# Mutating a nanobody against a DUF952 protein

The target is a DUF952 domain-containing protein from the Terrabacteria group: MKILHICAKDDWQQATARGEYLADSLENEGFIHCSRSEQVEKVANSFYVGLPGLVLLHIDADRLTAEVKWEAADGDEFPHIYGPINLDAVVEIEEFEPGEDGLFKYPS

The starting binder is a nanobody (VHH): QVQLQESGGGLVQAGGSLRLSCAASGNIYSDYAMGWYRQAPGKEREFVAGIISSMTNYADSVKGRFTISRDNAKNTVYLQMNSLKPEDTAVYYCAAASYENIGGYWGQGTQVTVSS

Co-folded model of the target and the binder:
């Protein structure tokens, strides 16, 4: 099962050097926020409007060492990873840039 | 669970400056998007500036004049507004968003009025 995580390209580069991906939310909330593909455009346009230098991490949830929980938020369910992301669970890194109008598009 | 309170609005002459503050209560982290939006009477709310982690972005109409910053120790986001123009007159709203709250948290707004 594939889930997606939006992060800064520089944060991903640091994760490859460190050997695992960590987000501030792990320390502060206990999990890493992720999305289904159909949720990504709305999250990006609510959260990352106009920001360059992002990537989408394509994560195979079956390869994660950490537990994935689908938890209710904002009338929907979002996947949360309760631990660091082991790098071999990331199966694709996709550049994710806004258009000239500052809005992201991600057809699901 | 997050409450946002804006301050620093007021009346200023064109060419002047104001600094808006947004104090947040609750769990606001550096990987949450924080930002400023504004709404003039009869117009749609528009994005002004945003900050997530160390990344910032600005609407074209304010680039070079406005600066957003964050003080995580004080749980506060600032908007420094320089070279103000009458078209900057609006109610300015602080907003915070997370993955799980797409609609976001919003403050009550602070009025900024720029006289010509």

The site has a hydrophobic stretch, formed by target Val43, Phe47, Tyr48 and Leu51, together with polar residues such as Asp24, Glu29, His33, Lys42 and Asp74. At the start, the binder's CDR1 lies by Asp24 and Glu29, CDR2 covers Tyr48 and Leu51, and CDR3 reaches His33, Phe47 and Asp74.

Structures and changes in binding are all predicted here, not measured. Numbering is sequential along each chain and follows no antibody scheme. Every mutation is in the binder, and each design is compared with its parent, the best design so far.

## 1. Y99L

Y99L makes the nanobody less likely to bind, by the model. In the parent, Tyr99 of CDR3 rests against target His33, Val43 and Phe47 and hydrogen-bonds to the backbone of Ile6. The leucine design cannot be placed reliably, so we can only infer that the ring, the hydroxyl or both are missed.

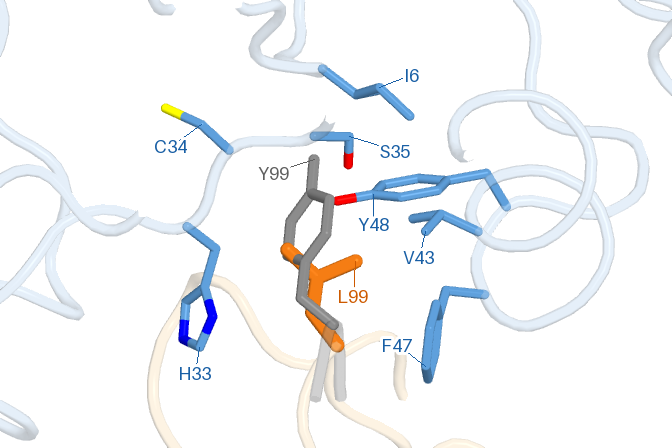
Y99L, with the old side chain gray, the new one orange and target residues blue, including His33, Val43 and Phe47. Dashes in these pictures mark polar contacts in a single prediction; the text counts only contacts that most of the models share.

## 2. I52M

With I52M, computed binding stays about the same. Ile52 of CDR2 touches target Tyr48 and Leu51, whereas methionine keeps only Tyr48, and binder Ile102 stops packing against target Asp74. The patch seems to tolerate another hydrophobic side chain, but the parent stays.

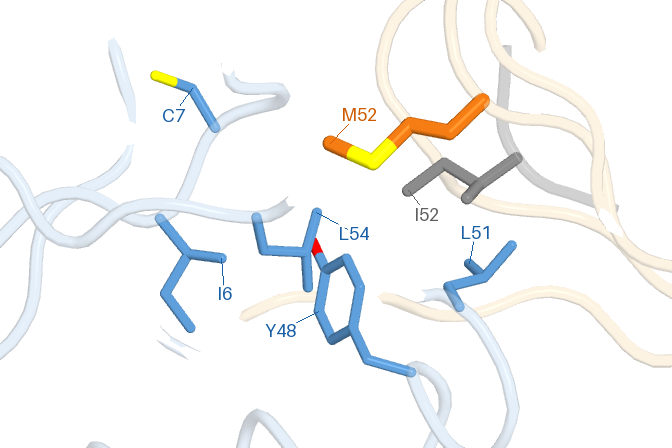
I52M beside target Tyr48, Leu51 and Leu54.

## 3. A33S+A97I

Computed binding goes up with A33S+A97I, and this design becomes the parent. In CDR1, Ala33 only grazes target Phe47, while serine packs against it and hydrogen-bonds to its backbone. In CDR3, the larger Ile97 keeps alanine's contact with that same residue and adds target Ser46.

Binder Tyr32 lets go of target Glu29, and binder Ile102 loses its backbone bond to target Asp74. A closer fit around target Phe47 plausibly outweighs these losses, though neither mutation can be credited alone.

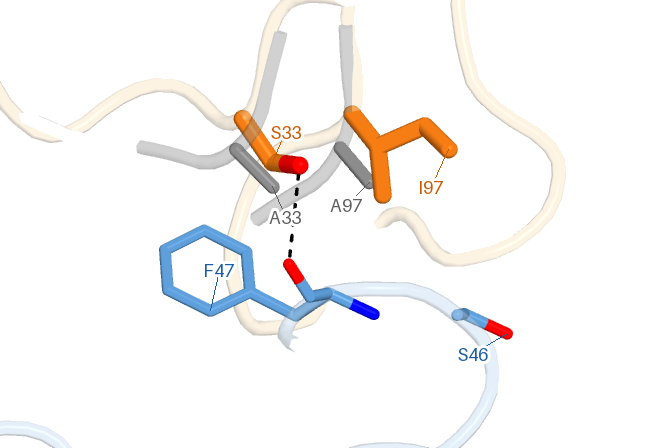
A33S+A97I with target Ser46 and Phe47.

## 4. E100L

E100L sends computed binding sharply down. In the parent, Glu100 of CDR3 hydrogen-bonds to target His33 and His80 and lies against Ala73 and Phe78. The mutant has no dependable pose. Leucine cannot accept hydrogen bonds, which probably makes it a poor partner for these histidines.

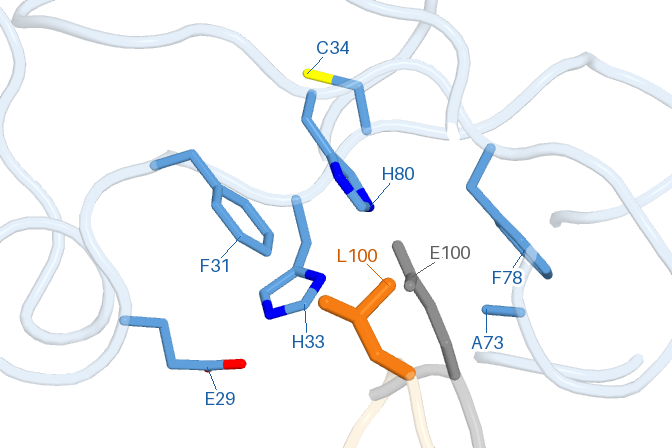
E100L laid onto the parent's pose, near target His33, Phe78 and His80.

## 5. S30T

The S30T design is about as likely to bind as its parent, by the model, and is not kept. Ser30 of CDR1 merely brushes target Asp24 and Asn28, and threonine brushes only Asn28. Next door, binder Asp31 trades target Asp24 for Glu29. The extra methyl group apparently finds little to do at this edge.

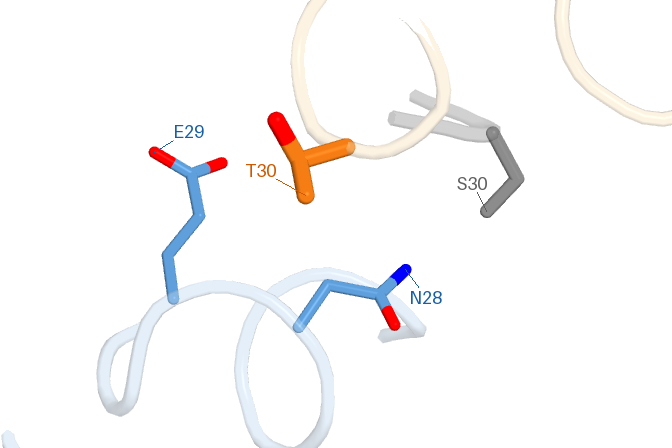
S30T near target Asn28 and Glu29, with the parent laid onto the new pose.

## 6. E100R+I102V

Together, E100R+I102V make binding much less likely, by the model. The parent's Glu100 bonds to target His33 and His80, and its Ile102 leans on target Lys42 and Ser46. No convincing pose emerges for the mutant. Reversing the charge at one CDR3 position and shortening the side chain at the other could each do harm.

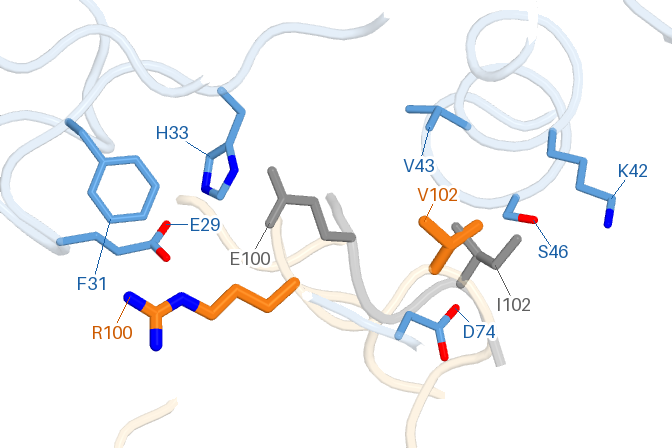
E100R+I102V laid onto the parent's pose, with target His33, Lys42, Ser46 and Asp74.

## 7. N57G

N57G raises computed binding and is carried forward. Asn57 of CDR2 hydrogen-bonds to the backbone of target Val49 and touches Leu51, while glycine only skims target Gly50, Leu51 and Pro52.

The new contacts are elsewhere: binder framework Phe47 meets target Gly50, and binder Asp60 meets target Glu100 despite their like charges. Some packing by CDR1 and binder Ile97 is lost. Removing the side chain may let this face of the nanobody settle closer.

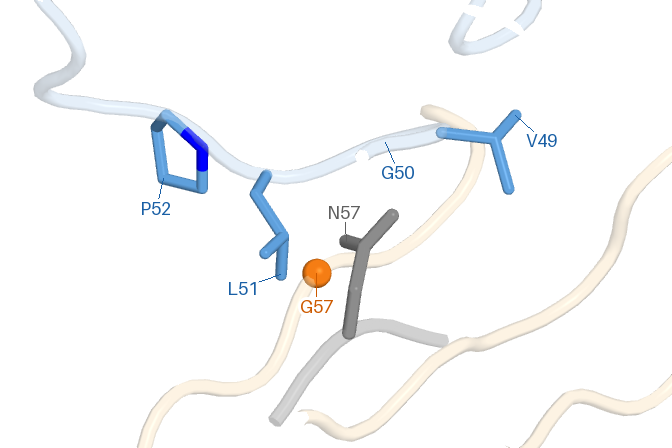
N57G against the target loop from Val49 to Pro52.

## 8. G50F

With G50F, computed binding falls a long way. Binder Gly50, in CDR2, hardly reaches target Leu51. Phenylalanine gains contact with target Val49, but binder Ile52 loses target Tyr48 and binder Asp60 no longer packs against target Glu100. The ring probably acts as a wedge between surfaces that already fit.

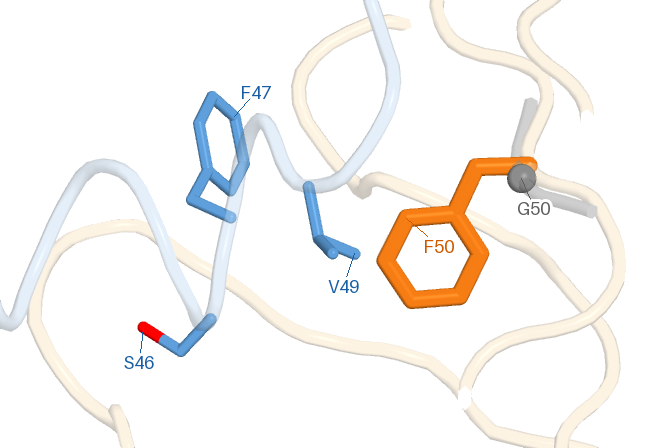
G50F next to target Ser46, Phe47 and Val49.

## 9. Y99S

The model finds Y99S far less likely to bind. The parent's Tyr99 sits among target His33, Val43, Phe47 and Tyr48. Serine hydrogen-bonds to His33 and still touches Phe47, but leaves Val43 and Tyr48 behind. A new hydrogen bond seems a poor exchange for a ring that fills this pocket.

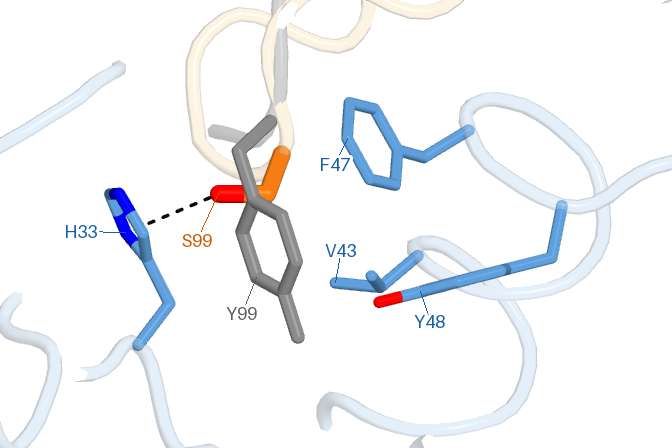
Y99S among target His33, Val43, Phe47 and Tyr48.

## 10. I102L

Computed binding goes up markedly with I102L, giving a new parent. Binder Ile102 contacts target Lys42 and Ser46 and, in this parent, makes a backbone hydrogen bond to Asp74. Leucine keeps all of that, packs against Asp74 and adds a backbone bond to Ser46. Moving the side-chain branch one carbon outward may seat CDR3 better.

Nearby, binder Ile97 regains target Phe47 and binder Tyr99 swaps packing for a hydrogen bond with target Tyr48, although binder Glu100 loses its bond to target His33.

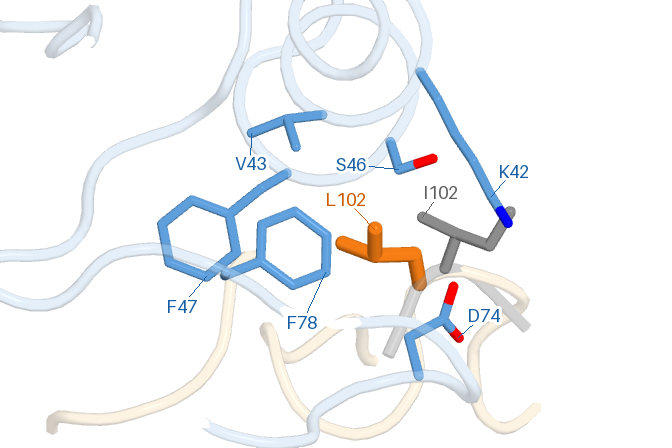
I102L with target Lys42, Ser46 and Asp74.

## 11. G57F+L102M

G57F+L102M brings computed binding steeply down. A bulky ring replaces binder Gly57 beside target Gly50 to Pro52, and a flexible methionine replaces the leucine lying against target Lys42, Ser46 and Asp74. The resulting complex is too uncertain to read. Crowding at position 57 is plausible, but the two effects cannot be separated.

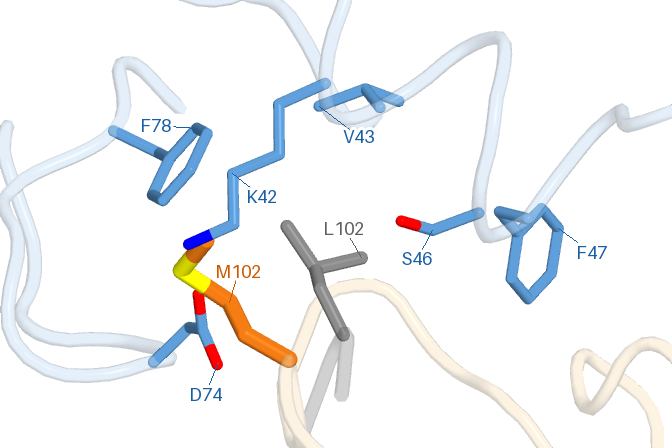
L102M laid onto the parent's pose, near target Lys42, Ser46 and Asp74.

## 12. S33N+Y99F

By the model, S33N+Y99F is much less likely to bind. Binder Asn33 keeps serine's packing and backbone bond with target Phe47. Binder Phe99 occupies the tyrosine's pocket and touches target Tyr48, but cannot hydrogen-bond to it. The missing hydroxyl or the larger residue at 33 may be responsible; such similar contacts do not fully explain so large a drop.

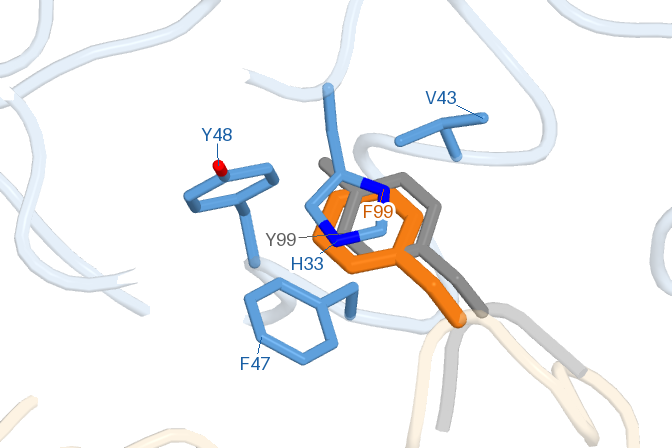
Y99F among target His33, Val43, Phe47 and Tyr48.

## 13. M34L

M34L leaves computed binding essentially level, and the parent stays. Neither methionine nor leucine makes a lasting target contact from this CDR1 position. The side chain here usually points into the nanobody core, where a conservative swap may go unnoticed.

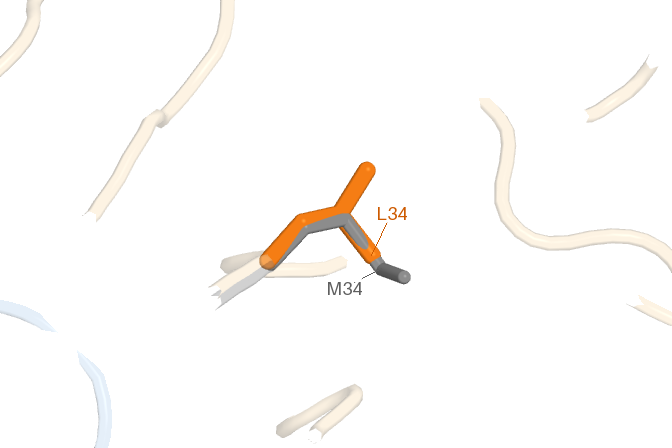
M34L, with no target residue close enough to draw.

## 14. S53R

S53R leaves the design about equally likely to bind, by the model, and is not retained. Ser53 of CDR2 has no persistent partner, whereas arginine reaches target Asp24 and forms a salt bridge. The costs of shedding water and ordering a long side chain may cancel that attraction.

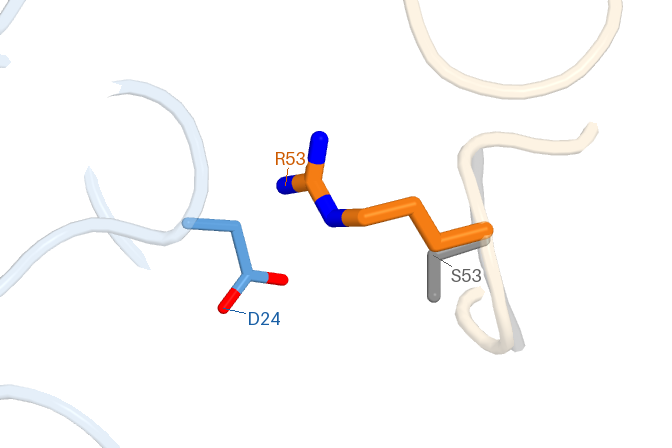
S53R with target Asp24.

## 15. I52L

The I52L design is more likely to bind, by the model, and takes over as parent. At this CDR2 position, both isomers contact target Phe47, Tyr48 and Leu51, and binder Leu102 actually loses its backbone bond to target Ser46. The contacts do not explain the gain, though leucine's shape may suit the hydrophobic patch better.

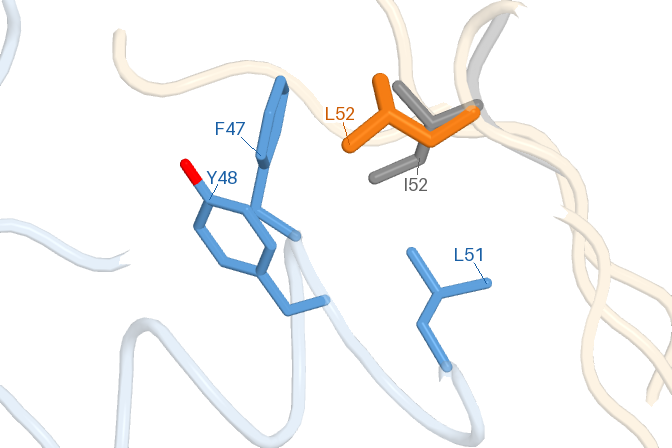
I52L against target Phe47, Tyr48 and Leu51.

## 16. L102N

Computed binding goes down with L102N. Asparagine retains leucine's contacts with target Lys42 and Asp74 and even hydrogen-bonds to Lys42, but it loses Ser46. Binder Ile97 also comes off target Phe47. Nonpolar packing across this spot seems worth more than the added polar bond.

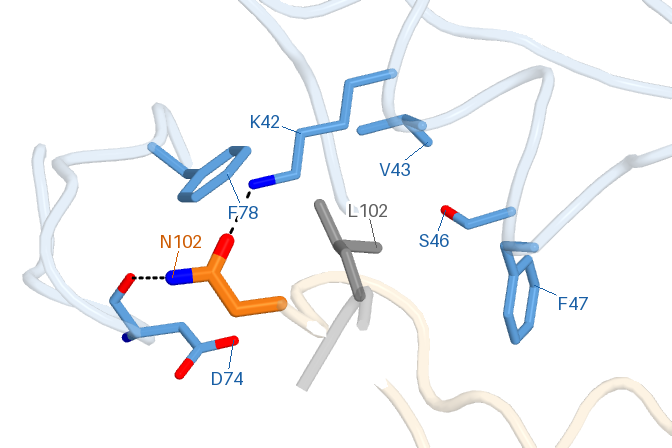
L102N near target Lys42, Ser46 and Asp74.

## 17. L102I

L102I, a return to the starting residue, makes binding less likely, by the model. Where leucine spans target Lys42, Ser46 and Asp74, isoleucine holds only Lys42 and lacks the backbone bond to Asp74. This agrees with design 10 and suggests that branch position matters beyond hydrophobicity alone.

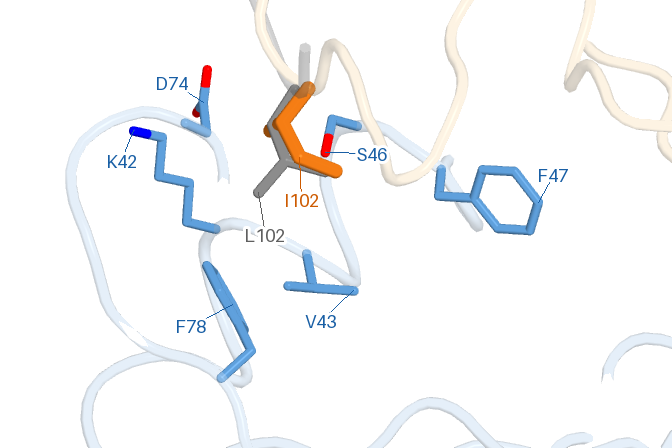
L102I beside target Lys42, Ser46 and Asp74.

## 18. G57S

G57S lowers computed binding. Where glycine makes only glancing contact, serine hydrogen-bonds to the backbone of target Val49 and presses on Gly50 and Leu51. However, binder Phe47 loses target Gly50 and Gly102, and binder Asp60 loses its backbone bond to target Glu100. As with asparagine, a side chain here appears to gain local contacts at the framework's expense.

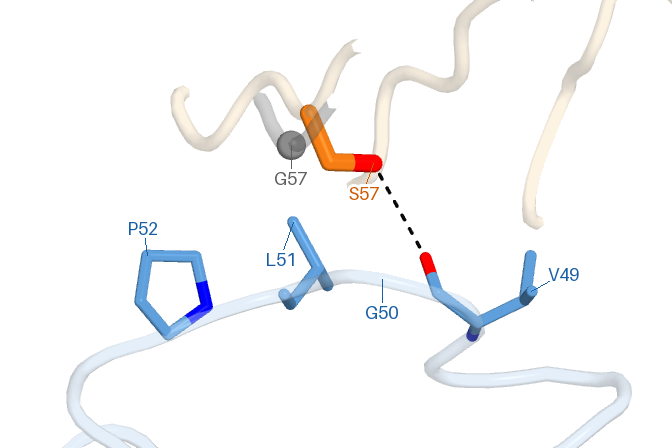
G57S against target Val49, Gly50, Leu51 and Pro52.

## The resulting nanobody

The best overall is design 15, which carries A33S+I52L+N57G+A97I+I102L. By the model it is far more likely to bind than the start, and its interface is predicted with confidence.

Its sequence is: QVQLQESGGGLVQAGGSLRLSCAASGNIYSDYSMGWYRQAPGKEREFVAGILSSMTGYADSVKGRFTISRDNAKNTVYLQMNSLKPEDTAVYYCAAISYENLGGYWGQGTQVTVSS

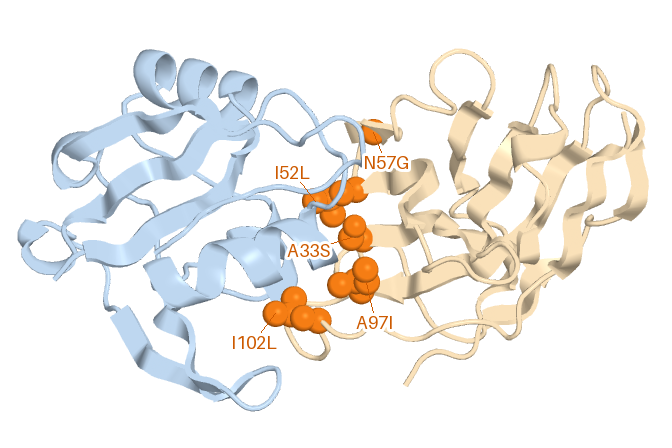
The whole final complex, with the target pale blue, the binder pale orange and the side chains that differ from the start as orange spheres.

## What this target wants

The predictions favor a binder that closes around target Phe47. Tyrosine at binder position 99 fills the pocket beside target His33 and Val43 and hydrogen-bonds to Tyr48, while leucine at 52 covers target Phe47, Tyr48 and Leu51. A small hydrogen-bonding serine at 33 and a hydrophobic isoleucine at 97, favored as a pair, complete the enclosure.

Around that center, the model prefers leucine at binder 102, spanning target Lys42, Ser46 and Asp74, and favors keeping glutamate at binder 100. It also prefers glycine at binder 50 and 57, apparently so that the framework can approach the target's loops.

The predictions argue against giving up the ring at 99, putting leucine at 100, using isoleucine or asparagine at 102, and adding side chains at 50 or 57. The mutations tried at 30, 34 and 53 make little difference. An extra hydrogen bond or salt bridge does not by itself raise computed binding, which seems to depend more on how well the surrounding surfaces fit.